The chemical problem at this site is how to cover exposed nonpolar and aromatic side chains while accommodating the lysines and arginines among them, whose charges are costly to bury without a partner. The target is an acylphosphatase from Candidatus Roizmanbacteria, and the binder is a 90-residue minibinder. All structures and outcomes here are computed, and none has been measured.

Target sequence: MLTRAHLYVIGDVIKVGFRAWARIQIHAYNLTGWIRNVYHKPEIFGPHGGVEMVLQGKEQDIQGAIEAIRQGSPFSRIDDIEIKHEDPTETFQEFTVLKSESFNHRG

Starting binder: MTKKEAFELAGKILKKHFKKVIELDPDEYYVEKKNYALTVIIKKIKDKPGEYKATFYYFKLNPSIEITMHNKKDFKKMENLIKKILKEEQ

In silico complex, binder last:
């Protein structure tokens, strides 16, 4: 059954290659979605930004990927991961590393 | 080195060795492969106005490698690692 998780990663995860590292972890699980840096949502990430991602696939694969992400890269520090389980209203062909979200008008 | 010097040299080396080099941000290159990823991030050096460093990251499930380049000559270390990575991939 297709499921969707929306993750908000808070910590020292900006400009340390976190998006690239996370994609390698997620590639080990059969998941689609995306990952991006977000700089303009202090109500979620605090003043320095954080990482937002969407994972879609089997619940077991999502749980495994979250556990791998929670360990963090050797070059990052994760302070918290907020997880929202959502209905999958769209499909993705792959897991994509996206450019940073810089606009607060989208939020 | 300047931000422009670091970014241009990083891009030149990456584009020499990879067909698809993505500019994720104005200060970051990204190369994605099936089982590994590379990125080069240009950062301001703390307390040294106008001076920048480049940091090369190589990610696979285990291990990950970080190389920091403070000057143009340090980019030889990055390129040597890239050549080693390409040899191992084959």
């Amino acid at each position: 059954m297709l499921t969707r998780a929306h993750l908000y990663v808070i910590g020292d995860v900006i400009k340390v290659g976190f998006r690239a590292w996370a994609r390698i972890q997620i590639h080990a699980y059969n998941l689609t979605g995306w990952i991006r840096n977000v700089y303009h949502k202090p109500e979620i990430f605090g003043p320095h930004g954080g990482v937002e991602m969407v994972l879609q696939g089997k619940e077991q694969d999502i749980q495994g990927a979250i556990e791998a992400i929670r360990q963090g890269s050797p070059f990052s520090r994760i302070d918290d991961i907020e997880i929202k389980h959502e209905d999958p209203t769209e499909t993705f062909q792959e897991f994509t590393v996206l450019k940073s979200e810089s606009f607060n008008h989208r939020g | 080195m300047t931000k422009k010097e670091a970014f241009e040299l990083a891009g030149k080396i990456l584009k020499k060795h990879f067909k698809k080099v993505i500019e994720l941000d104005p200060d970051e290159y990204y190369v994605e492969k099936k089982n590994y990823a590379l990125t080069v991030i240009i950062k301001k050096i703390k307390d040294k106005p106008g001076e920048y460093k480049a940091t090369f990251y190589y990610f696979k499930l285990n291990p990950s490698i970080e190389i920091t380049m403070h000057n143009k000559k340090d980019f030889k270390k990055m390129e040597n690692l890239i050549k080693k990575i390409l040899k191992e991939e084959q």

The binder starts with its β-sheet against the target. Binder Tyr57 and Phe59 sit on the nonpolar patch around target Val16 and Phe75, while binder Asp25, Glu28 and Glu32 face arginines. Every mutation is in the binder, and each variant is built on and compared with the incumbent, the best design so far.

## Variant 1: Glu32 to His

If the binder takes on Glu32 to His, its engagement with the target will likely be impaired. Glu32, on strand 2, lies along target Arg23 and forms a salt bridge with it, whereas histidine only grazes that arginine. Histidine is mostly neutral at physiological pH, so the lost charge pairing is the probable cost. Glu32 stays.

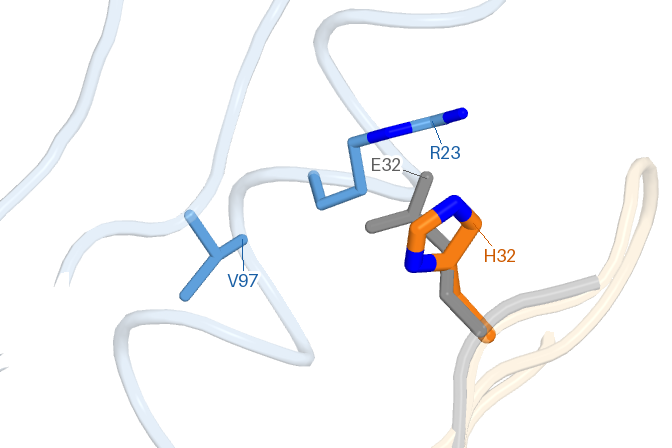
Glu32 to His beside target Arg23 and Val97, with the old side chain gray, the new one orange and target residues blue. Here and below, any dashes link polar atoms that lie close in one sampled model; the discussion ignores those that don't recur across predictions.

## Variant 2: Tyr36 to Val

The Tyr36 to Val variant is predicted to leave the binder about as able to bind as before. This loop tyrosine only brushes target Arg23 and Ile24, and valine makes no lasting contact.

The binder does shift, though. Its Asp25 and Glu28 gain salt bridges to target Lys15, and Asp25 gains a hydrogen bond to target Tyr39 while losing the one to the target Ser100 backbone. Target Arg23 loses its packing against binder Glu32 and its hydrogen bond to the binder Lys33 backbone. These changes may roughly cancel, and Tyr36 is retained.

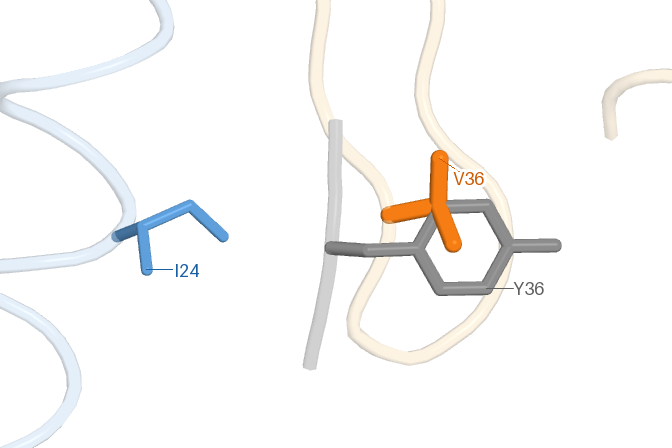
Tyr36 to Val, shown with target Ile24.

## Variant 3: Ser64 to Ile

With Ser64 to Ile, the binder is modelled as binding less tightly than the incumbent. Both side chains rest against target Phe75 from strand 5, so the contacts don't explain the drop. Putting a more hydrophobic residue beside an aromatic ring is no automatic gain, and the serine remains.

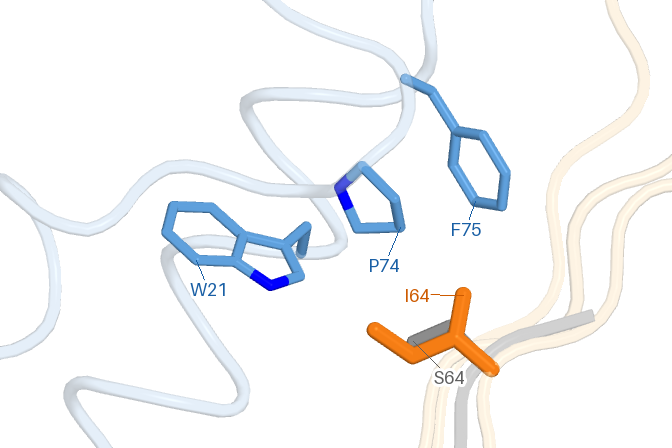
Ser64 to Ile near target Trp21, Pro74 and Phe75.

## Variant 4: Phe7 to Tyr, Ala37 to Val, Asn62 to Glu

Placed together in the incumbent, Phe7 to Tyr, Ala37 to Val and Asn62 to Glu shift predicted binding sharply for the worse. No reliable bound arrangement emerges, leaving no new contacts to inspect. Beforehand, Ala37 on strand 3 touches target Ile24, while Phe7 in helix 1 and Asn62 in a loop have no persistent target contact. That makes position 37 a suspect, but this variant cannot separate the three mutations. All are discarded.

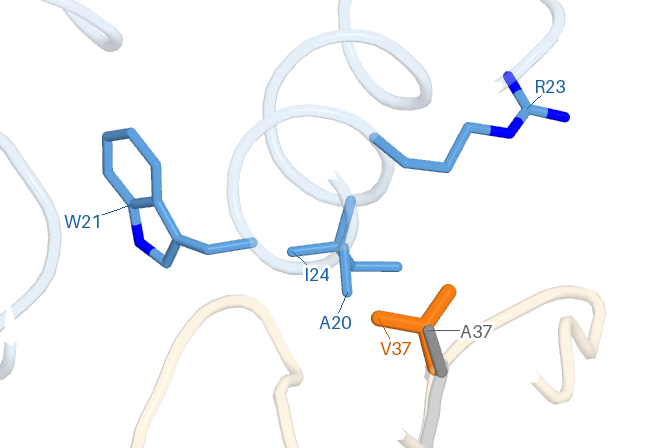
Ala37 to Val with target Ala20, Trp21, Arg23 and Ile24.

## Variant 5: Asp25 to Ile

Modelling Asp25 to Ile against the target places it far below the incumbent. From strand 1, Asp25 forms a salt bridge with target Arg19 and hydrogen bonds to both the side chain and backbone of target Ser100. An isoleucine side chain can do none of this, which plausibly explains why the variant cannot be positioned with confidence. The aspartate is kept.

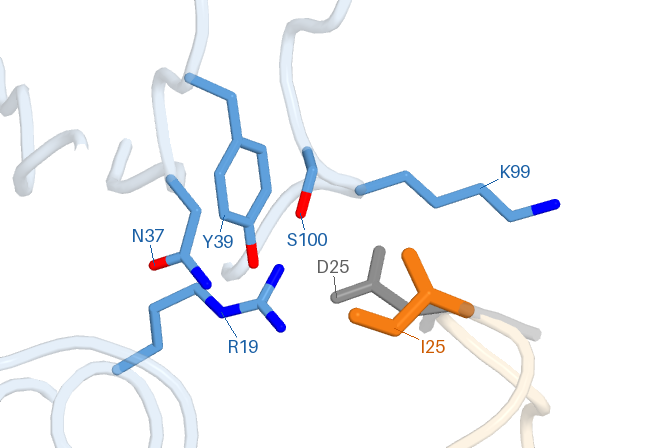
Asp25 to Ile, laid onto the earlier design's pose, with target Arg19, Asn37, Tyr39, Lys99 and Ser100.

## Variant 6: Glu28 to Gln, Phe59 to Val, Lys60 to Val

Combining Glu28 to Gln, Phe59 to Val and Lys60 to Val is expected to weaken binding greatly. In the incumbent, Glu28 on strand 2 pairs with target Arg19. On strand 4, Phe59 covers target Gly17, Ala20, Trp21 and Phe75, while binder Lys60 hardly reaches target Ile24.

The variant yields no trustworthy complex. Neutralizing the acid and removing the broad aromatic ring could each hurt, but their shares are unknown. The incumbent stands.

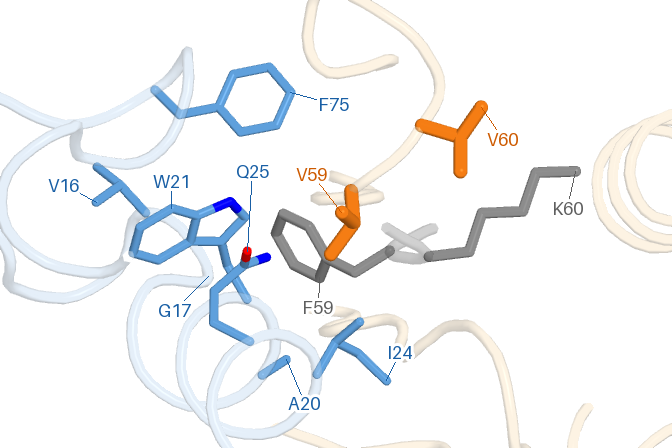
Phe59 to Val and Lys60 to Val, with target residues including Gly17, Ala20, Trp21, Ile24 and Phe75.

## Variant 7: Ala37 to Val, Ser64 to Tyr, His70 to Thr

If the binder takes on Ala37 to Val, Ser64 to Tyr and His70 to Thr, its engagement is predicted to suffer. Val37 meets target Ala20 in place of Ile24, Tyr64 reaches target Pro74 as well as Phe75, and loop position 70 stays out of the interface.

Binder Thr39 and Tyr57 pick up target Ala20 and Gly17, respectively. However, the binder Lys33 backbone loses its hydrogen bond to target Arg23, and binder Leu61 leaves target Ile24. The added packing apparently fails to compensate, and none of the mutations is kept.

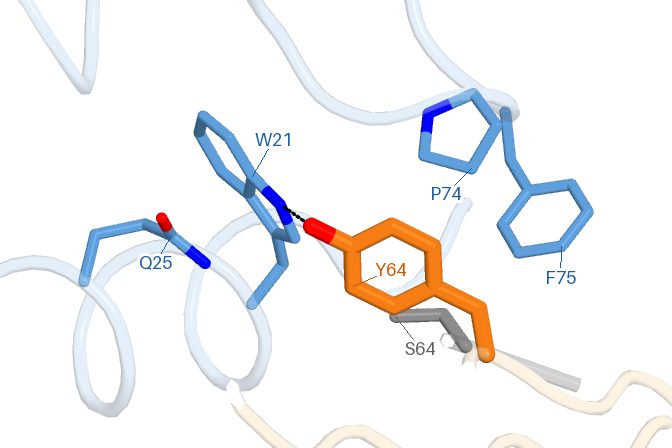
Ser64 to Tyr alongside target Trp21, Gln25, Pro74 and Phe75.

## Variant 8: Leu24 to Trp

The Leu24 to Trp variant is predicted to leave the binder far less able to bind. Leu24, on strand 1, nestles against target Arg19 and Val97, whereas with tryptophan the binding mode becomes uncertain. Leucine suits a valine and the aliphatic stem of an arginine, and the rigid indole may be too large for that space. Leu24 stays.

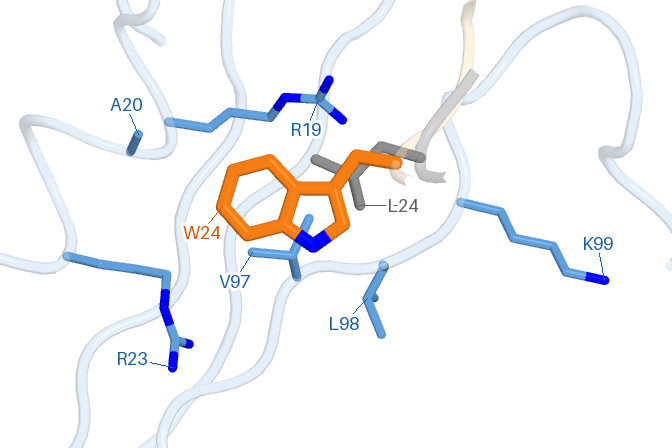
Leu24 to Trp amid target Arg19, Ala20, Arg23, Val97, Leu98 and Lys99.

## Variant 9: Ala37 to Val

With Ala37 to Val alone, the binder is computed to bind less tightly than the incumbent. The side chain again trades target Ile24 for Ala20, which binder Thr39 also picks up. The hydrogen bond from the binder Lys33 backbone to target Arg23 disappears, as does the packing of binder Leu61 and Ser64 against target Ile24 and Phe75, respectively.

Valine by itself thus reproduces much of variant 7's rearrangement. Its extra methyl groups may keep the sheet from seating closely on the target helix. Alanine is retained.

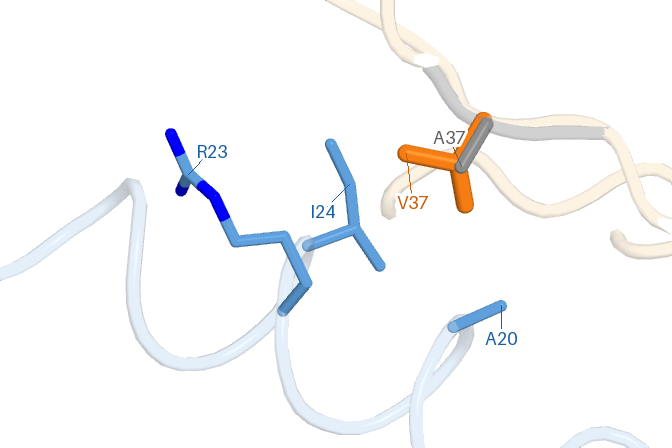
Ala37 to Val facing target Ala20, Arg23 and Ile24.

## Variant 10: Leu24 to Glu

Leu24 to Glu, placed in the incumbent, shifts predicted binding unfavorably. Glutamate gives up target Arg19 and Val97 and leans on target Lys99 without forming a salt bridge. Together with the tryptophan result, this suggests that the position needs a medium-sized hydrophobe despite the positive charges nearby. The mutation is dropped.

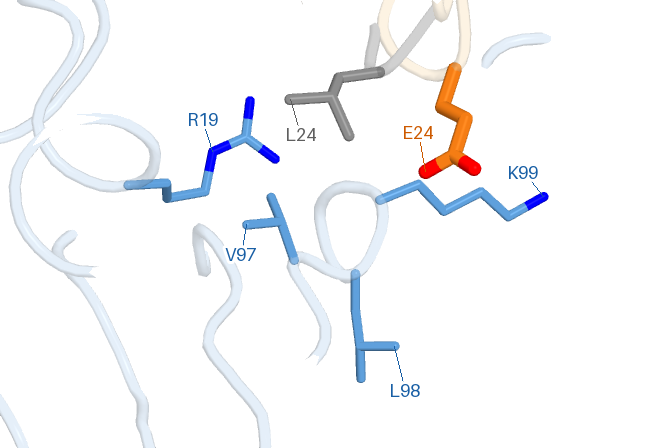
Leu24 to Glu with target Arg19, Val97, Leu98 and Lys99.

## Variant 11: Asp25 to Thr, Lys33 to Asp, Leu61 to Val

Modelling places the combination of Asp25 to Thr, Lys33 to Asp and Leu61 to Val far below the incumbent, with no dependable bound structure. Threonine lacks the charge that Asp25 offers target Arg19. In the binder's loops, valine has less reach than Leu61 toward target Ile24, and Lys33 bonds to target Arg23 through its backbone, which aspartate could in principle also do. Variant 5 makes the loss of Asp25 a plausible cause, though it is not isolated here. Nothing carries forward.

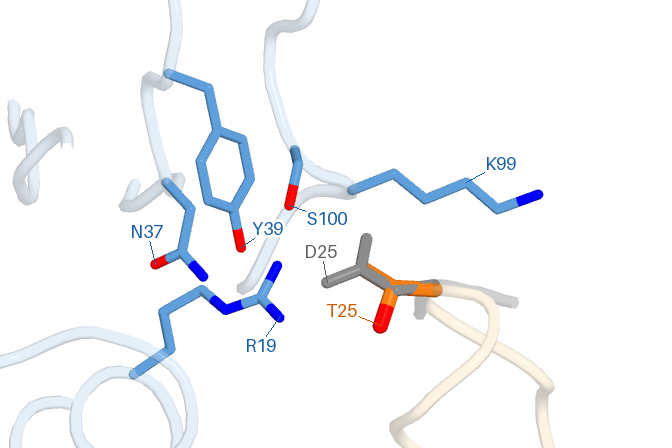
Asp25 to Thr, overlaid on the earlier design's pose, near target Arg19, Asn37, Tyr39, Lys99 and Ser100.

## Variant 12: Ile41 to Met

Ile41 to Met is expected to improve binding. This strand 3 position lies against target Lys15 and Val16 both before and after, so no new partner accounts for the gain. Methionine is unbranched and more flexible, and may conform better to the valine and the lysine's hydrocarbon stem. This variant becomes the incumbent.

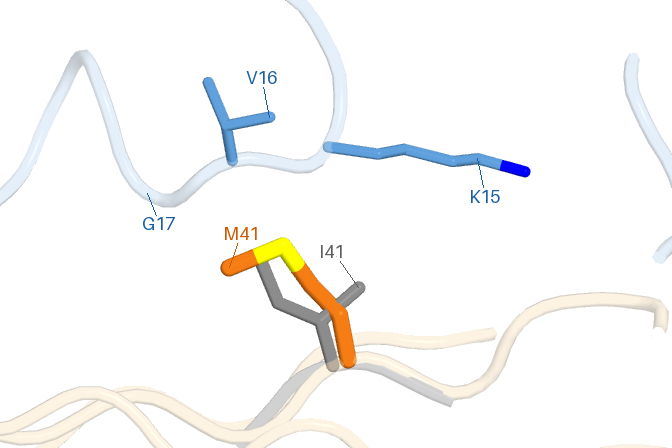
Ile41 to Met next to target Lys15, Val16 and Gly17.

## Variant 13: Thr55 to Val, Pro63 to Asp, Asn80 to Lys

If the binder takes on Thr55 to Val, Pro63 to Asp and Asn80 to Lys, its predicted engagement is greatly enhanced. The positions lie in strand 4, strand 5 and helix 2, and none holds a target contact before or after, so direct contacts offer no explanation.

The effect may come through the fold. Valine favors β-strands, replacing proline restores a backbone NH, and lysine suits a helix better than asparagine does. No single mutation can be credited, and all three join Met41 in the new incumbent.

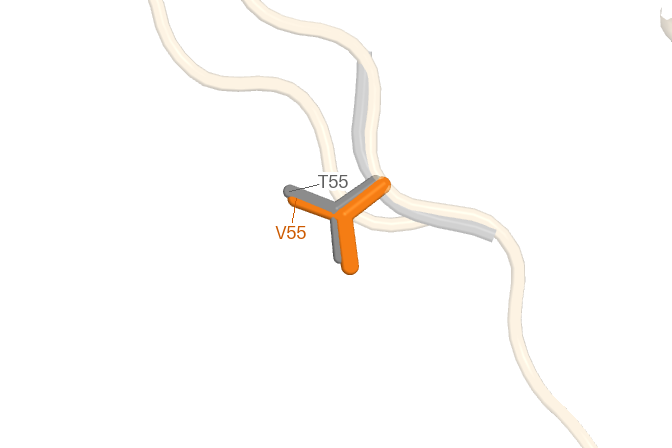
Thr55 to Val, with no target residue near enough to be drawn.

## Variant 14: Asp25 to Trp, Met41 to Tyr, Phe59 to Trp

The variant with Asp25 to Trp, Met41 to Tyr and Phe59 to Trp is predicted to be far less able to bind, and its placement on the target is unresolved. It removes the carboxylate serving target Arg19 and Ser100, and adds bulk at the positions facing target Lys15 and Val16 and the patch around target Trp21. Lost polar bonds, crowding or both could be responsible. The incumbent is unchanged.

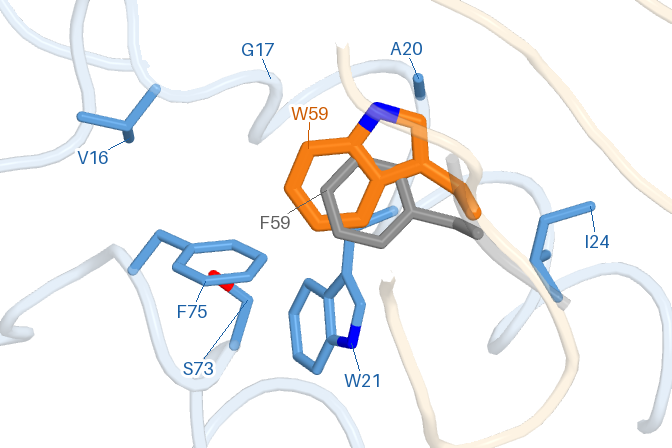
Phe59 to Trp, superimposed on the earlier design's pose, with target residues including Gly17, Ala20, Trp21 and Phe75.

## Variant 15: Lys60 to Arg

With Lys60 to Arg, the binder is modelled as binding about as tightly as the incumbent. Either side chain merely skims target Ile24 from strand 4. Exchanging long, positive residues at such a marginal contact probably changes little, and Lys60 stays.

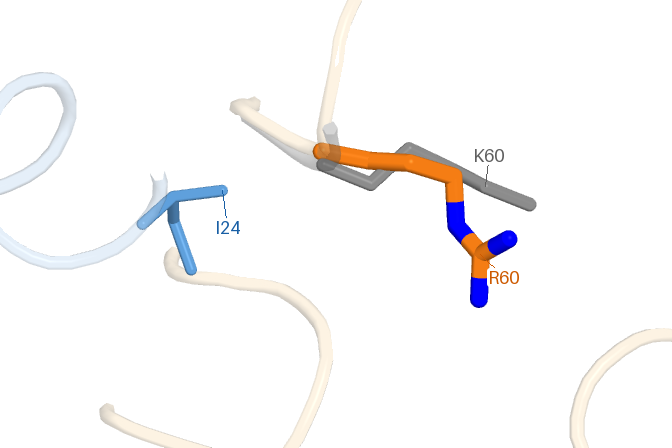
Lys60 to Arg beside target Ile24.

## Variant 16: Lys34 to Ser

Lys34 to Ser, placed in the incumbent, leaves predicted binding about where it was. This loop residue hydrogen bonds to target His27 through its backbone, and serine preserves that bond, which is probably why the swap matters so little. It is not adopted.

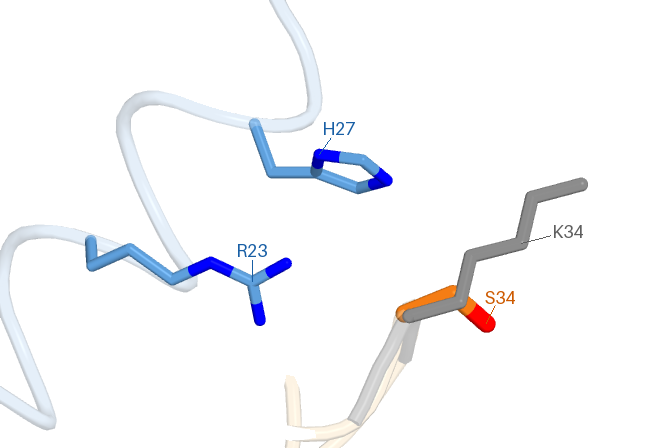
Lys34 to Ser with target Arg23 and His27.

## The resulting design

The best design overall is variant 13, carrying Ile41 to Met, Thr55 to Val, Pro63 to Asp and Asn80 to Lys. It is predicted to bind far better than the start, and its interface is modelled with confidence.

Final binder: MTKKEAFELAGKILKKHFKKVIELDPDEYYVEKKNYALTVMIKKIKDKPGEYKAVFYYFKLNDSIEITMHNKKDFKKMEKLIKKILKEEQ

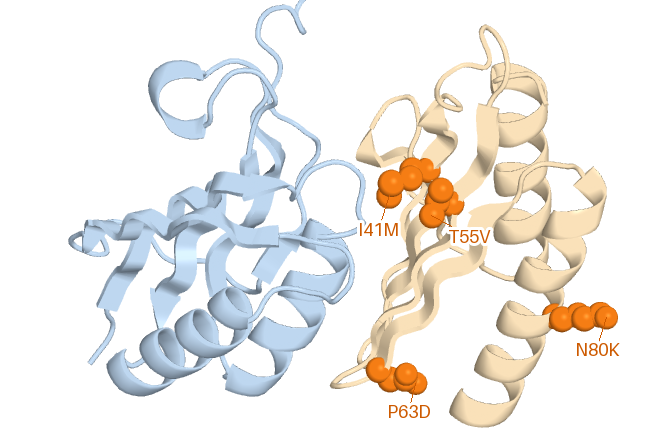
The whole final complex, with the target pale blue, the binder pale orange and side chains that differ from the start as orange spheres.

## What this target wants

The predictions favor acids opposite the target's arginines. Single mutations support binder Asp25 at target Arg19 and Ser100, and binder Glu32 at target Arg23. Binder Glu28 also pairs with target Arg19, though it is never changed alone.

For the nonpolar surface, they favor closely fitted side chains: leucine at binder position 24 against target Val97, a small alanine at 37 against target Ile24, and flexible methionine at 41 against target Lys15 and Val16. The binder's aromatic Tyr57 and Phe59 cover the patch around target Phe75, although neither is tested individually. Binder positions 34 and 60 tolerate the swaps tried, and changes away from the interface deserve attention, since the largest gain comes from there.

The predictions argue against removing the paired acids, putting a large ring or an acid at binder position 24, and introducing larger, β-branched side chains at 37 or 64.